Scientist: An arginine sits amid the hydrophobic side chains of this mostly helical site on FliS, the flagellar secretion chaperone of Salmonella typhimurium. Our binder is an antibody Fv.

The target sequence is: MYTASGIKAYAQVSVESAVMSASPHQLIEMLFDGANSALVRARLFLEQGDVVAKGEALSKAINIIDNGLKAGLDQEKGGEIATNLSELYDYMIRRLLQANLRNDAQAIEEVEGLLSNIAEAWKQISPKASFQESR

The starting design is: VH: EVQLVESGGGLVQPGGSLKLSCAASGFTLSDSAMNWVRQAPGKGLEWVARIRNKNGNYDTYYADSVKDRFTISRDDSKNTAYLQMNNLKTEDTAVYYCARGSKNYEYDIDYWGQGTLVTVSS VL: QTVVTQEPSLTVSPGGTVTLTCGSSTGDVSSRYLANWVQQKPGQAPRGLIGSTVDRFSGTPARFSGSLLGGKAALTLSGVQPEDEAEYYCLLITASYSVFGGGTKLTVL

Predicted starting complex, target first:
């Protein structure tokens, strides 16, 4: 899975506006939300024809995925799940580098979809924290 | 230190015109998008217009409710943004705020002025 | 014709935690929009709190956090203070337009 110390250190540097008392699970949610925000920003800039700002937004998304989500994985305790997630993050990074080079909005949307799926699965593991279980 | 001061509000008859100004200080206006947002008495906020920064070629965008009647503009040498309002209607009565685009993403709105009241009444 | 939906009102005790949500009639907020959160106290000008869905503006207290929740934007206040009693507006941003929600009146009791 993830190491709490690595995720916490990255989150404090990268998402300084985030809640400082967040749990390790909440910090990962913040990284997913931050990466999603950067990808949406990149697509908006690409739609506006602002290639430079699009590249900056994609670089931010790649940094969060690579240095936050991927680097925070606990390969020793996470087993096959951590290995599969690491490979999936590597694919997403390669896809975004290609999208940046080719101005490929569809590739950005593909990664947004992948990231959203992982984020939903992560939030379901701890349903009590972000929203009161409504029963 | 960032300050936005709107001026030019007042009473005007339907069909009239009015030009609002937004004097900016504490930052370089050319680096920021600028927005106008209005609030009718007792109502919520309504986004009115945006003008992009220099890197966005000063492109403009408008809410459908004001399109073709209002024109947003800026003079970066005077650190001032403007809203020209033509063919005013009673439903345009509101407090008009200017608001600054954030440094990190110009469409995010981080700083607001205190507002200027526009009343359209016969 | 985008409609942005917020809870009309919410109540929270001092020190409590509350989450405000912001949905769109045109689809999930996470895939179409960036969200801003704006605070307005009675008789005062609006104040920006959160941009780009998750980014706290300078001067925004740490008890405010922006996130995504079930296809909506969310603003969470943890450790609510009496001075947080205000109206909170969500602004959804696209390339060509922006739309405010109707606002959530937060009461601190």

How do they meet?

Colleague: FliS Arg41 lies against VH Tyr105 and VL Leu34 and forms a salt bridge with VL Asp55. Further along, VH Arg52 pairs with FliS Asp50. Numbering is sequential along each chain, and binder residues are marked VH or VL. All the structures and outcomes here are computed, with no measurements behind them.

Scientist: Does mutating VH serine 102 to glutamate and VH tyrosine 107 to leucine raise predicted binding?

Colleague: It doesn't; it lowers it sharply. VH Tyr107 rests on FliS Gln48 and hydrogen bonds to it, while VH Ser102 has no lasting contact. Leucine cannot make that bond, and glutamate adds a charge, but the mutant has no reliable placement on FliS, so neither can be singled out.

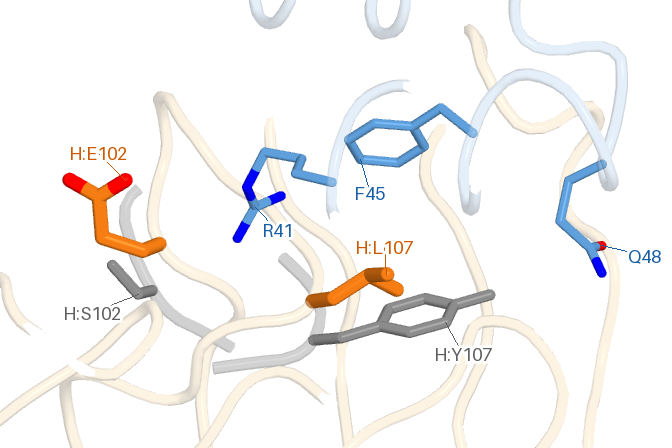
VH serine 102 to glutamate and VH tyrosine 107 to leucine, with old side chains gray, new ones orange, and FliS Arg41, Phe45 and Gln48 blue. These views use one predicted model apiece and draw its polar contacts as dashes; the text goes by what most predictions agree on, which may be fewer bonds.

Scientist: Good or bad for binding: VL leucine 34 to tryptophan with VL aspartate 55 to glutamate?

Colleague: Bad, by a large predicted margin, and no trustworthy complex emerges. VL Leu34 nestles among FliS Ser37, Val40, Arg41 and Leu44, where tryptophan may be too bulky. VL Asp55 pairs with FliS Arg41 and Lys60; glutamate keeps the charge but could misplace it.

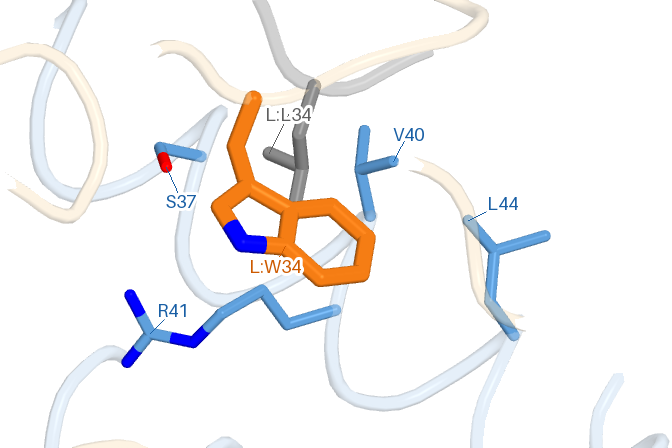
VL leucine 34 to tryptophan, with FliS Ser37, Val40, Arg41 and Leu44.

Scientist: How does VH lysine 54 to valine plus VH glutamate 106 to aspartate stack up against the starting design?

Colleague: Ahead of it in the predictions, so both mutations carry forward. VH Glu106 sits near another negative charge, FliS Asp50, whereas the shorter aspartate just grazes FliS Phe45, which plausibly eases repulsion. VH position 54 has no lasting contact either way, though an indirect contribution is possible.

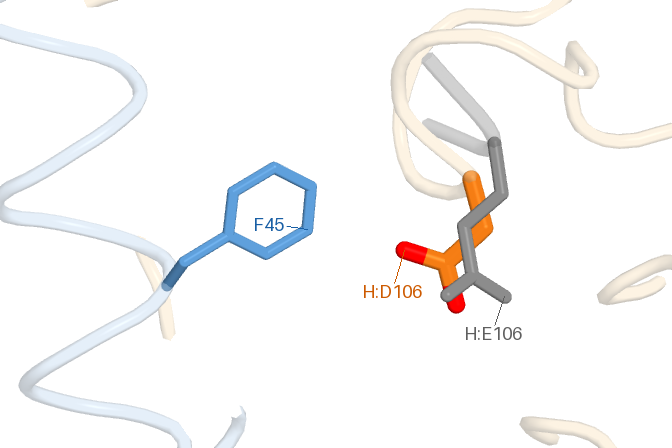
VH glutamate 106 to aspartate, with FliS Phe45.

Scientist: Is this binder improved by VH aspartate 31 to serine and VH asparagine 104 to arginine?

Colleague: It appears not; predicted binding worsens. VH position 31 stays off the interface. VH Asn104 brushes FliS Arg41 and Phe45, but arginine puts a positive charge near FliS Lys60. VL Asp55 also loses its salt bridge to FliS Arg41, and packing on FliS Phe45 and Gln48 diminishes. Repulsion and those losses may outweigh the hydrogen bonds gained elsewhere.

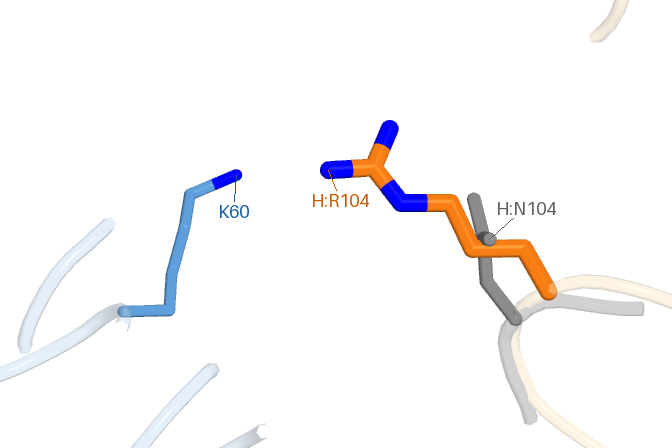
VH asparagine 104 to arginine, with FliS Lys60.

Scientist: Tell me whether binding rises with VH arginine 52 to threonine, VL leucine 34 to tyrosine and VL threonine 53 to asparagine.

Colleague: It doesn't; it is predicted to fall steeply, leaving the docking uncertain. Threonine cannot replace the salt bridge from VH Arg52 to FliS Asp50, and tyrosine may crowd the helix that VL Leu34 rests on. VL Thr53 only skims FliS Ser37, making it a less obvious suspect, but the effects can't be separated.

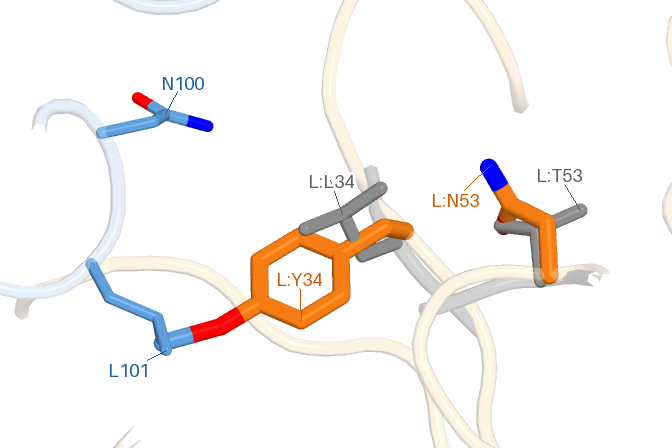
VL leucine 34 to tyrosine and VL threonine 53 to asparagine, with FliS Asn100 and Leu101 and the old binder overlaid on the new pose.

Scientist: Good or bad: VH tyrosine 105 to lysine, VL valine 54 to asparagine and VL threonine 94 to methionine?

Colleague: Very bad for modelled binding, with no dependable pose. In the best design so far, VH Tyr105 covers FliS Arg41, Leu44 and Phe45, VL Val54 leans on FliS Asp33, and VL Thr94 just reaches FliS Leu44. Trading an aromatic ring for a positive charge beside an arginine looks costly, though any of the three could contribute.

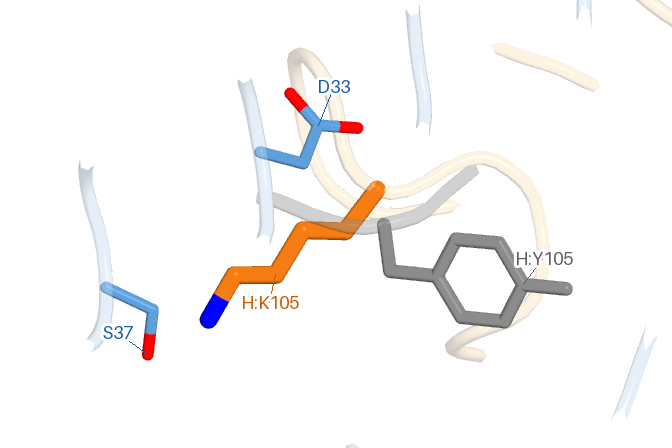
VH tyrosine 105 to lysine, with FliS Asp33 and Ser37 and the old binder overlaid on the new pose.

Scientist: How does a design with VH tyrosine 107 to leucine, VH isoleucine 109 to proline and VL threonine 94 to glycine compare with the best so far?

Colleague: It is predicted to be ahead, and all three are kept. VH Leu107 gives up the hydrogen bond to FliS Gln48 for a glancing touch. VL Gly94 lightly meets FliS Gln48 as well as Leu44, and VH position 109 still has no steady contact. Meanwhile, VH Arg52 gains a hydrogen bond to FliS Gln48 and packing on Phe45, and VH Tyr61 settles against that glutamine.

The loops may be resettling favorably, although VH Tyr105 leaves FliS Phe45 and VL Asp55 loses its bridge to FliS Arg41. The same leucine appears in the first mutant, so its companions evidently matter.

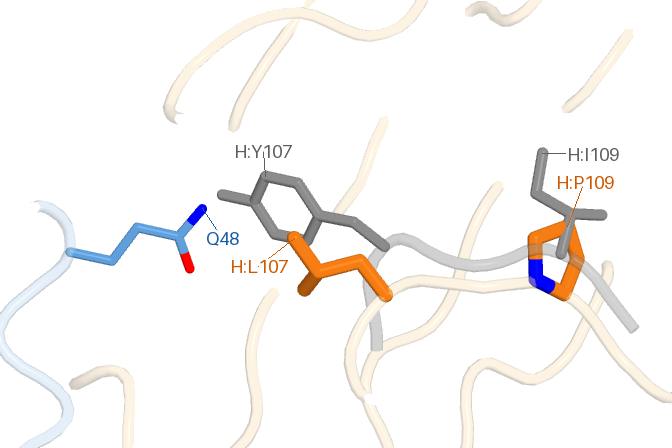
VH tyrosine 107 to leucine and VH isoleucine 109 to proline, with FliS Gln48.

Scientist: Is the binder improved by VH valine 54 to lysine and VH glycine 101 to serine?

Colleague: It appears not; computed binding probably worsens. Neither position holds onto FliS before or after. Elsewhere, VH Arg52 comes off FliS Phe45, while gains include a salt bridge from VL Arg56 to FliS Glu16. These mixed changes don't explain the result.

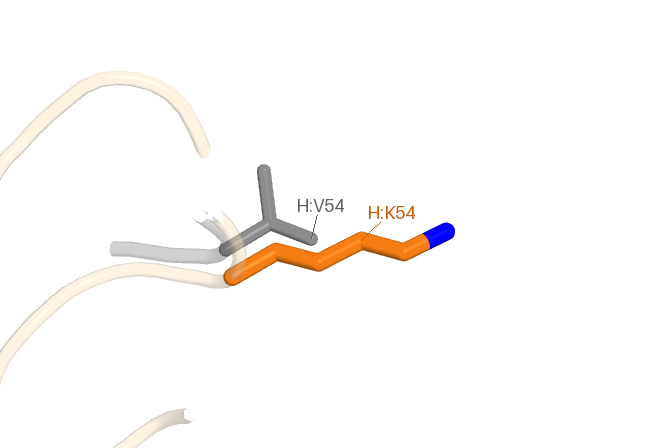
VH valine 54 to lysine, with no FliS residue close enough to draw.

Scientist: Does VH valine 54 to lysine raise binding when paired with VH serine 102 to glycine?

Colleague: It doesn't; predicted binding is about flat, and neither is kept. Both positions remain off the interface, and new contacts elsewhere, such as VH Leu107 on FliS Leu44, bring no evident benefit. Since the lysine is shared, VH Ser101 becomes the likelier cause of the previous design's apparent decline.

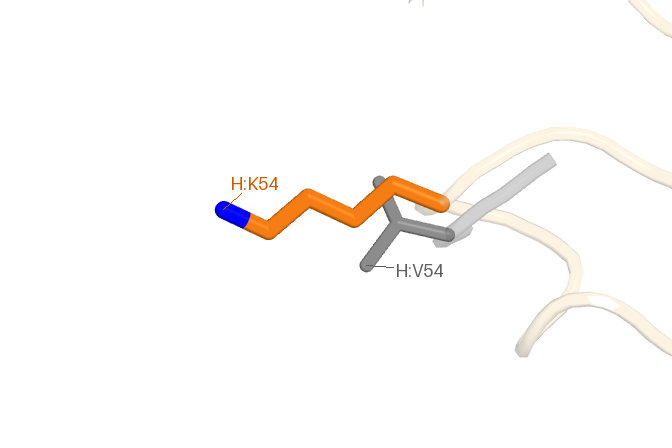
VH valine 54 to lysine, with no FliS residue near enough to show.

Scientist: Good or bad for binding: VL serine 30 to isoleucine and VL leucine 34 to threonine?

Colleague: Good, though the predicted gain is slight, and both carry forward. VL Thr34 gives up leucine's packing on FliS Ser37 and Leu44, but stays against Val40 and Arg41 and adds a hydrogen bond to that arginine. Its methyl and hydroxyl may suit this partly greasy, partly charged patch. VL Ile30 loses serine's backbone hydrogen bond to FliS Asn36, merely brushing that residue and Val40.

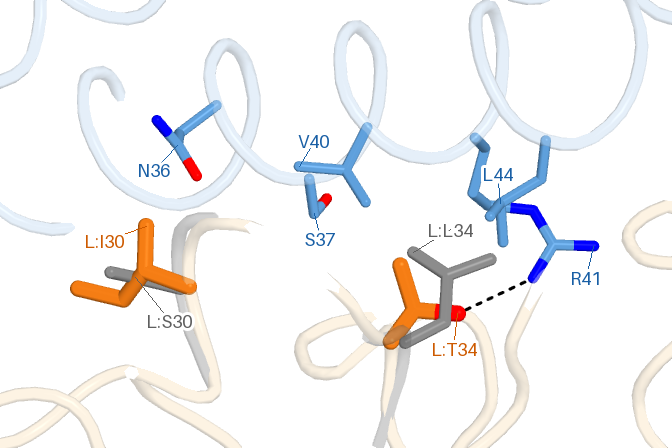
VL leucine 34 to threonine and VL serine 30 to isoleucine, with FliS Asn36, Ser37, Val40, Arg41 and Leu44.

Scientist: How does VH asparagine 55 to lysine plus VL valine 54 to tyrosine stack up against the best design so far?

Colleague: Far behind it in the predictions, without a convincing docked arrangement. VH Asn55 grazes FliS Gly49 and Asp50, and VL Val54 lies against FliS Asp33. Tyrosine may not fit where compact valine does, but the lysine could also be responsible.

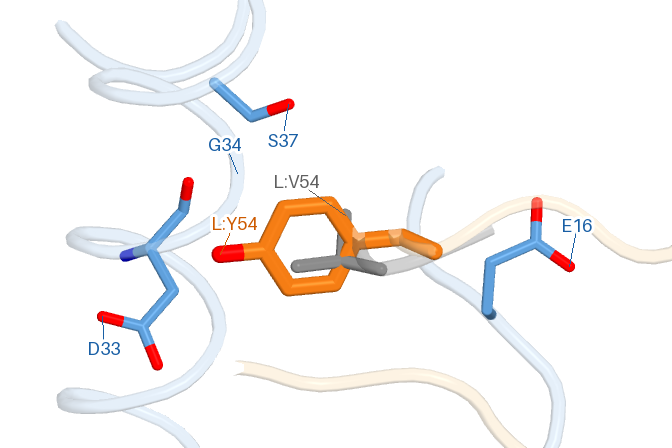
VL valine 54 to tyrosine, with FliS Glu16, Asp33, Gly34 and Ser37.

Scientist: Is the binder improved by VL isoleucine 30 to serine and VL serine 31 to threonine?

Colleague: It appears not; expected binding hardly changes, so neither is adopted. VL Ser30 recovers its backbone hydrogen bond to FliS Asn36, and VL Thr31 preserves the one to FliS Arg43, while VH Tyr105 loses its packing on FliS Arg41. This hints that VL Ile30 contributes little.

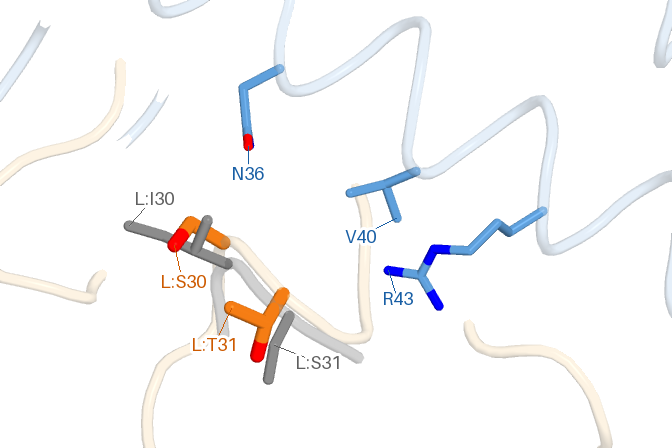
VL isoleucine 30 to serine and VL serine 31 to threonine, with FliS Asn36, Val40 and Arg43.

Scientist: Say whether VH threonine 28 to serine with VL threonine 34 to leucine raises binding.

Colleague: It doesn't; it lowers predicted binding. VL Leu34 regains its broader packing but cannot keep threonine's hydrogen bond to FliS Arg41. VL Ser52 switches from packing against that arginine to hydrogen bonding with it, and VH Tyr61 leaves FliS Gln48. VH position 28 has no lasting contact in either form, so the evidence points toward VL Thr34 being useful, without isolating it.

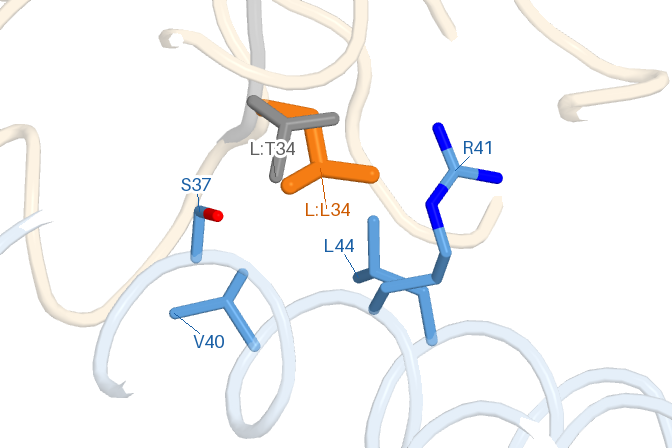
VL threonine 34 to leucine, with FliS Ser37, Val40, Arg41 and Leu44.

Scientist: Good or bad: VL serine 52 to histidine and VL glycine 94 to methionine?

Colleague: Bad, with a large predicted drop and no reliable binding position. VL Ser52 tucks against FliS Arg41 and makes a backbone hydrogen bond to Ser37, while VL Gly94 skims FliS Leu44 and Gln48. Either larger replacement could wedge the surfaces apart.

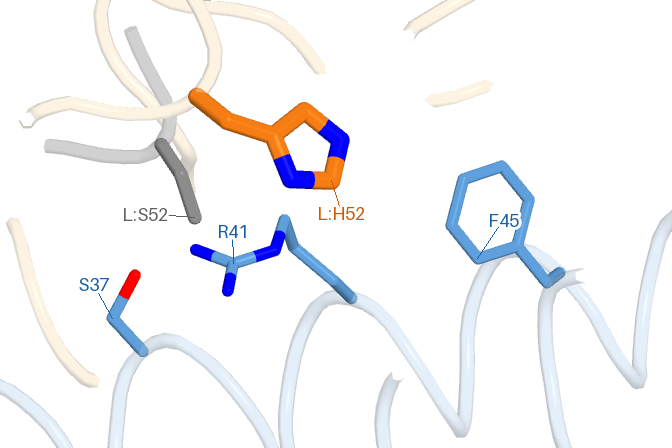
VL serine 52 to histidine, with FliS Ser37, Arg41 and Phe45.

Scientist: Which design is best overall?

Colleague: The one carrying Val54, Asp106, Leu107 and Pro109 in VH, and Ile30, Thr34 and Gly94 in VL. It is predicted to bind far better than the start, with a confidently modelled interface.

Its sequence is: VH: EVQLVESGGGLVQPGGSLKLSCAASGFTLSDSAMNWVRQAPGKGLEWVARIRNVNGNYDTYYADSVKDRFTISRDDSKNTAYLQMNNLKTEDTAVYYCARGSKNYDLDPDYWGQGTLVTVSS VL: QTVVTQEPSLTVSPGGTVTLTCGSSTGDVISRYTANWVQQKPGQAPRGLIGSTVDRFSGTPARFSGSLLGGKAALTLSGVQPEDEAEYYCLLIGASYSVFGGGTKLTVL

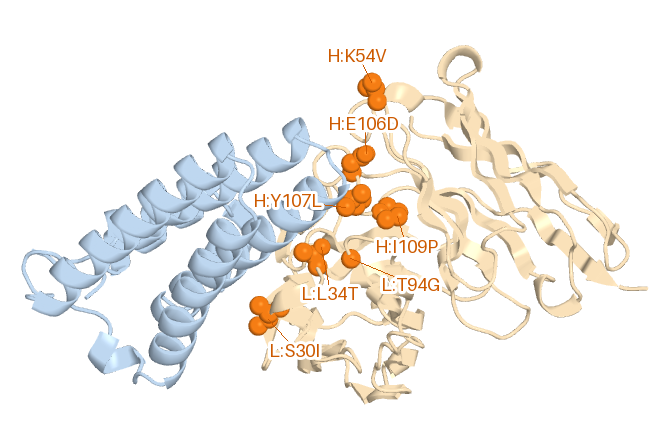
The whole final complex, with FliS pale blue, the binder pale orange and side chains that differ from the start as orange spheres.

Scientist: So what does FliS want from a binder?

Colleague: The predictions favor surrounding FliS Arg41 with an aromatic ring at VH Tyr105, a negative charge at VH Asp108 and small polar side chains at VL Thr34 and VL Ser52. On one flank, positive VH Arg52 engages FliS Asp50 and Gln48, supported by VH Tyr61 and VL Ala95, while hydrophobic VH Leu107 covers FliS Phe45. Elsewhere, aliphatic VL Val54 and VL Leu68 rest on FliS Asp33, and acidic VL Asp55 pairs with FliS Lys60.

Because the mutations come in groups, the cautions are inferences. The predictions favor keeping VH Arg52, VH Tyr105 and VL Val54, and avoiding large rings at VL positions 34 and 52, methionine at VL position 94, and like charges near FliS Asp50 or Lys60.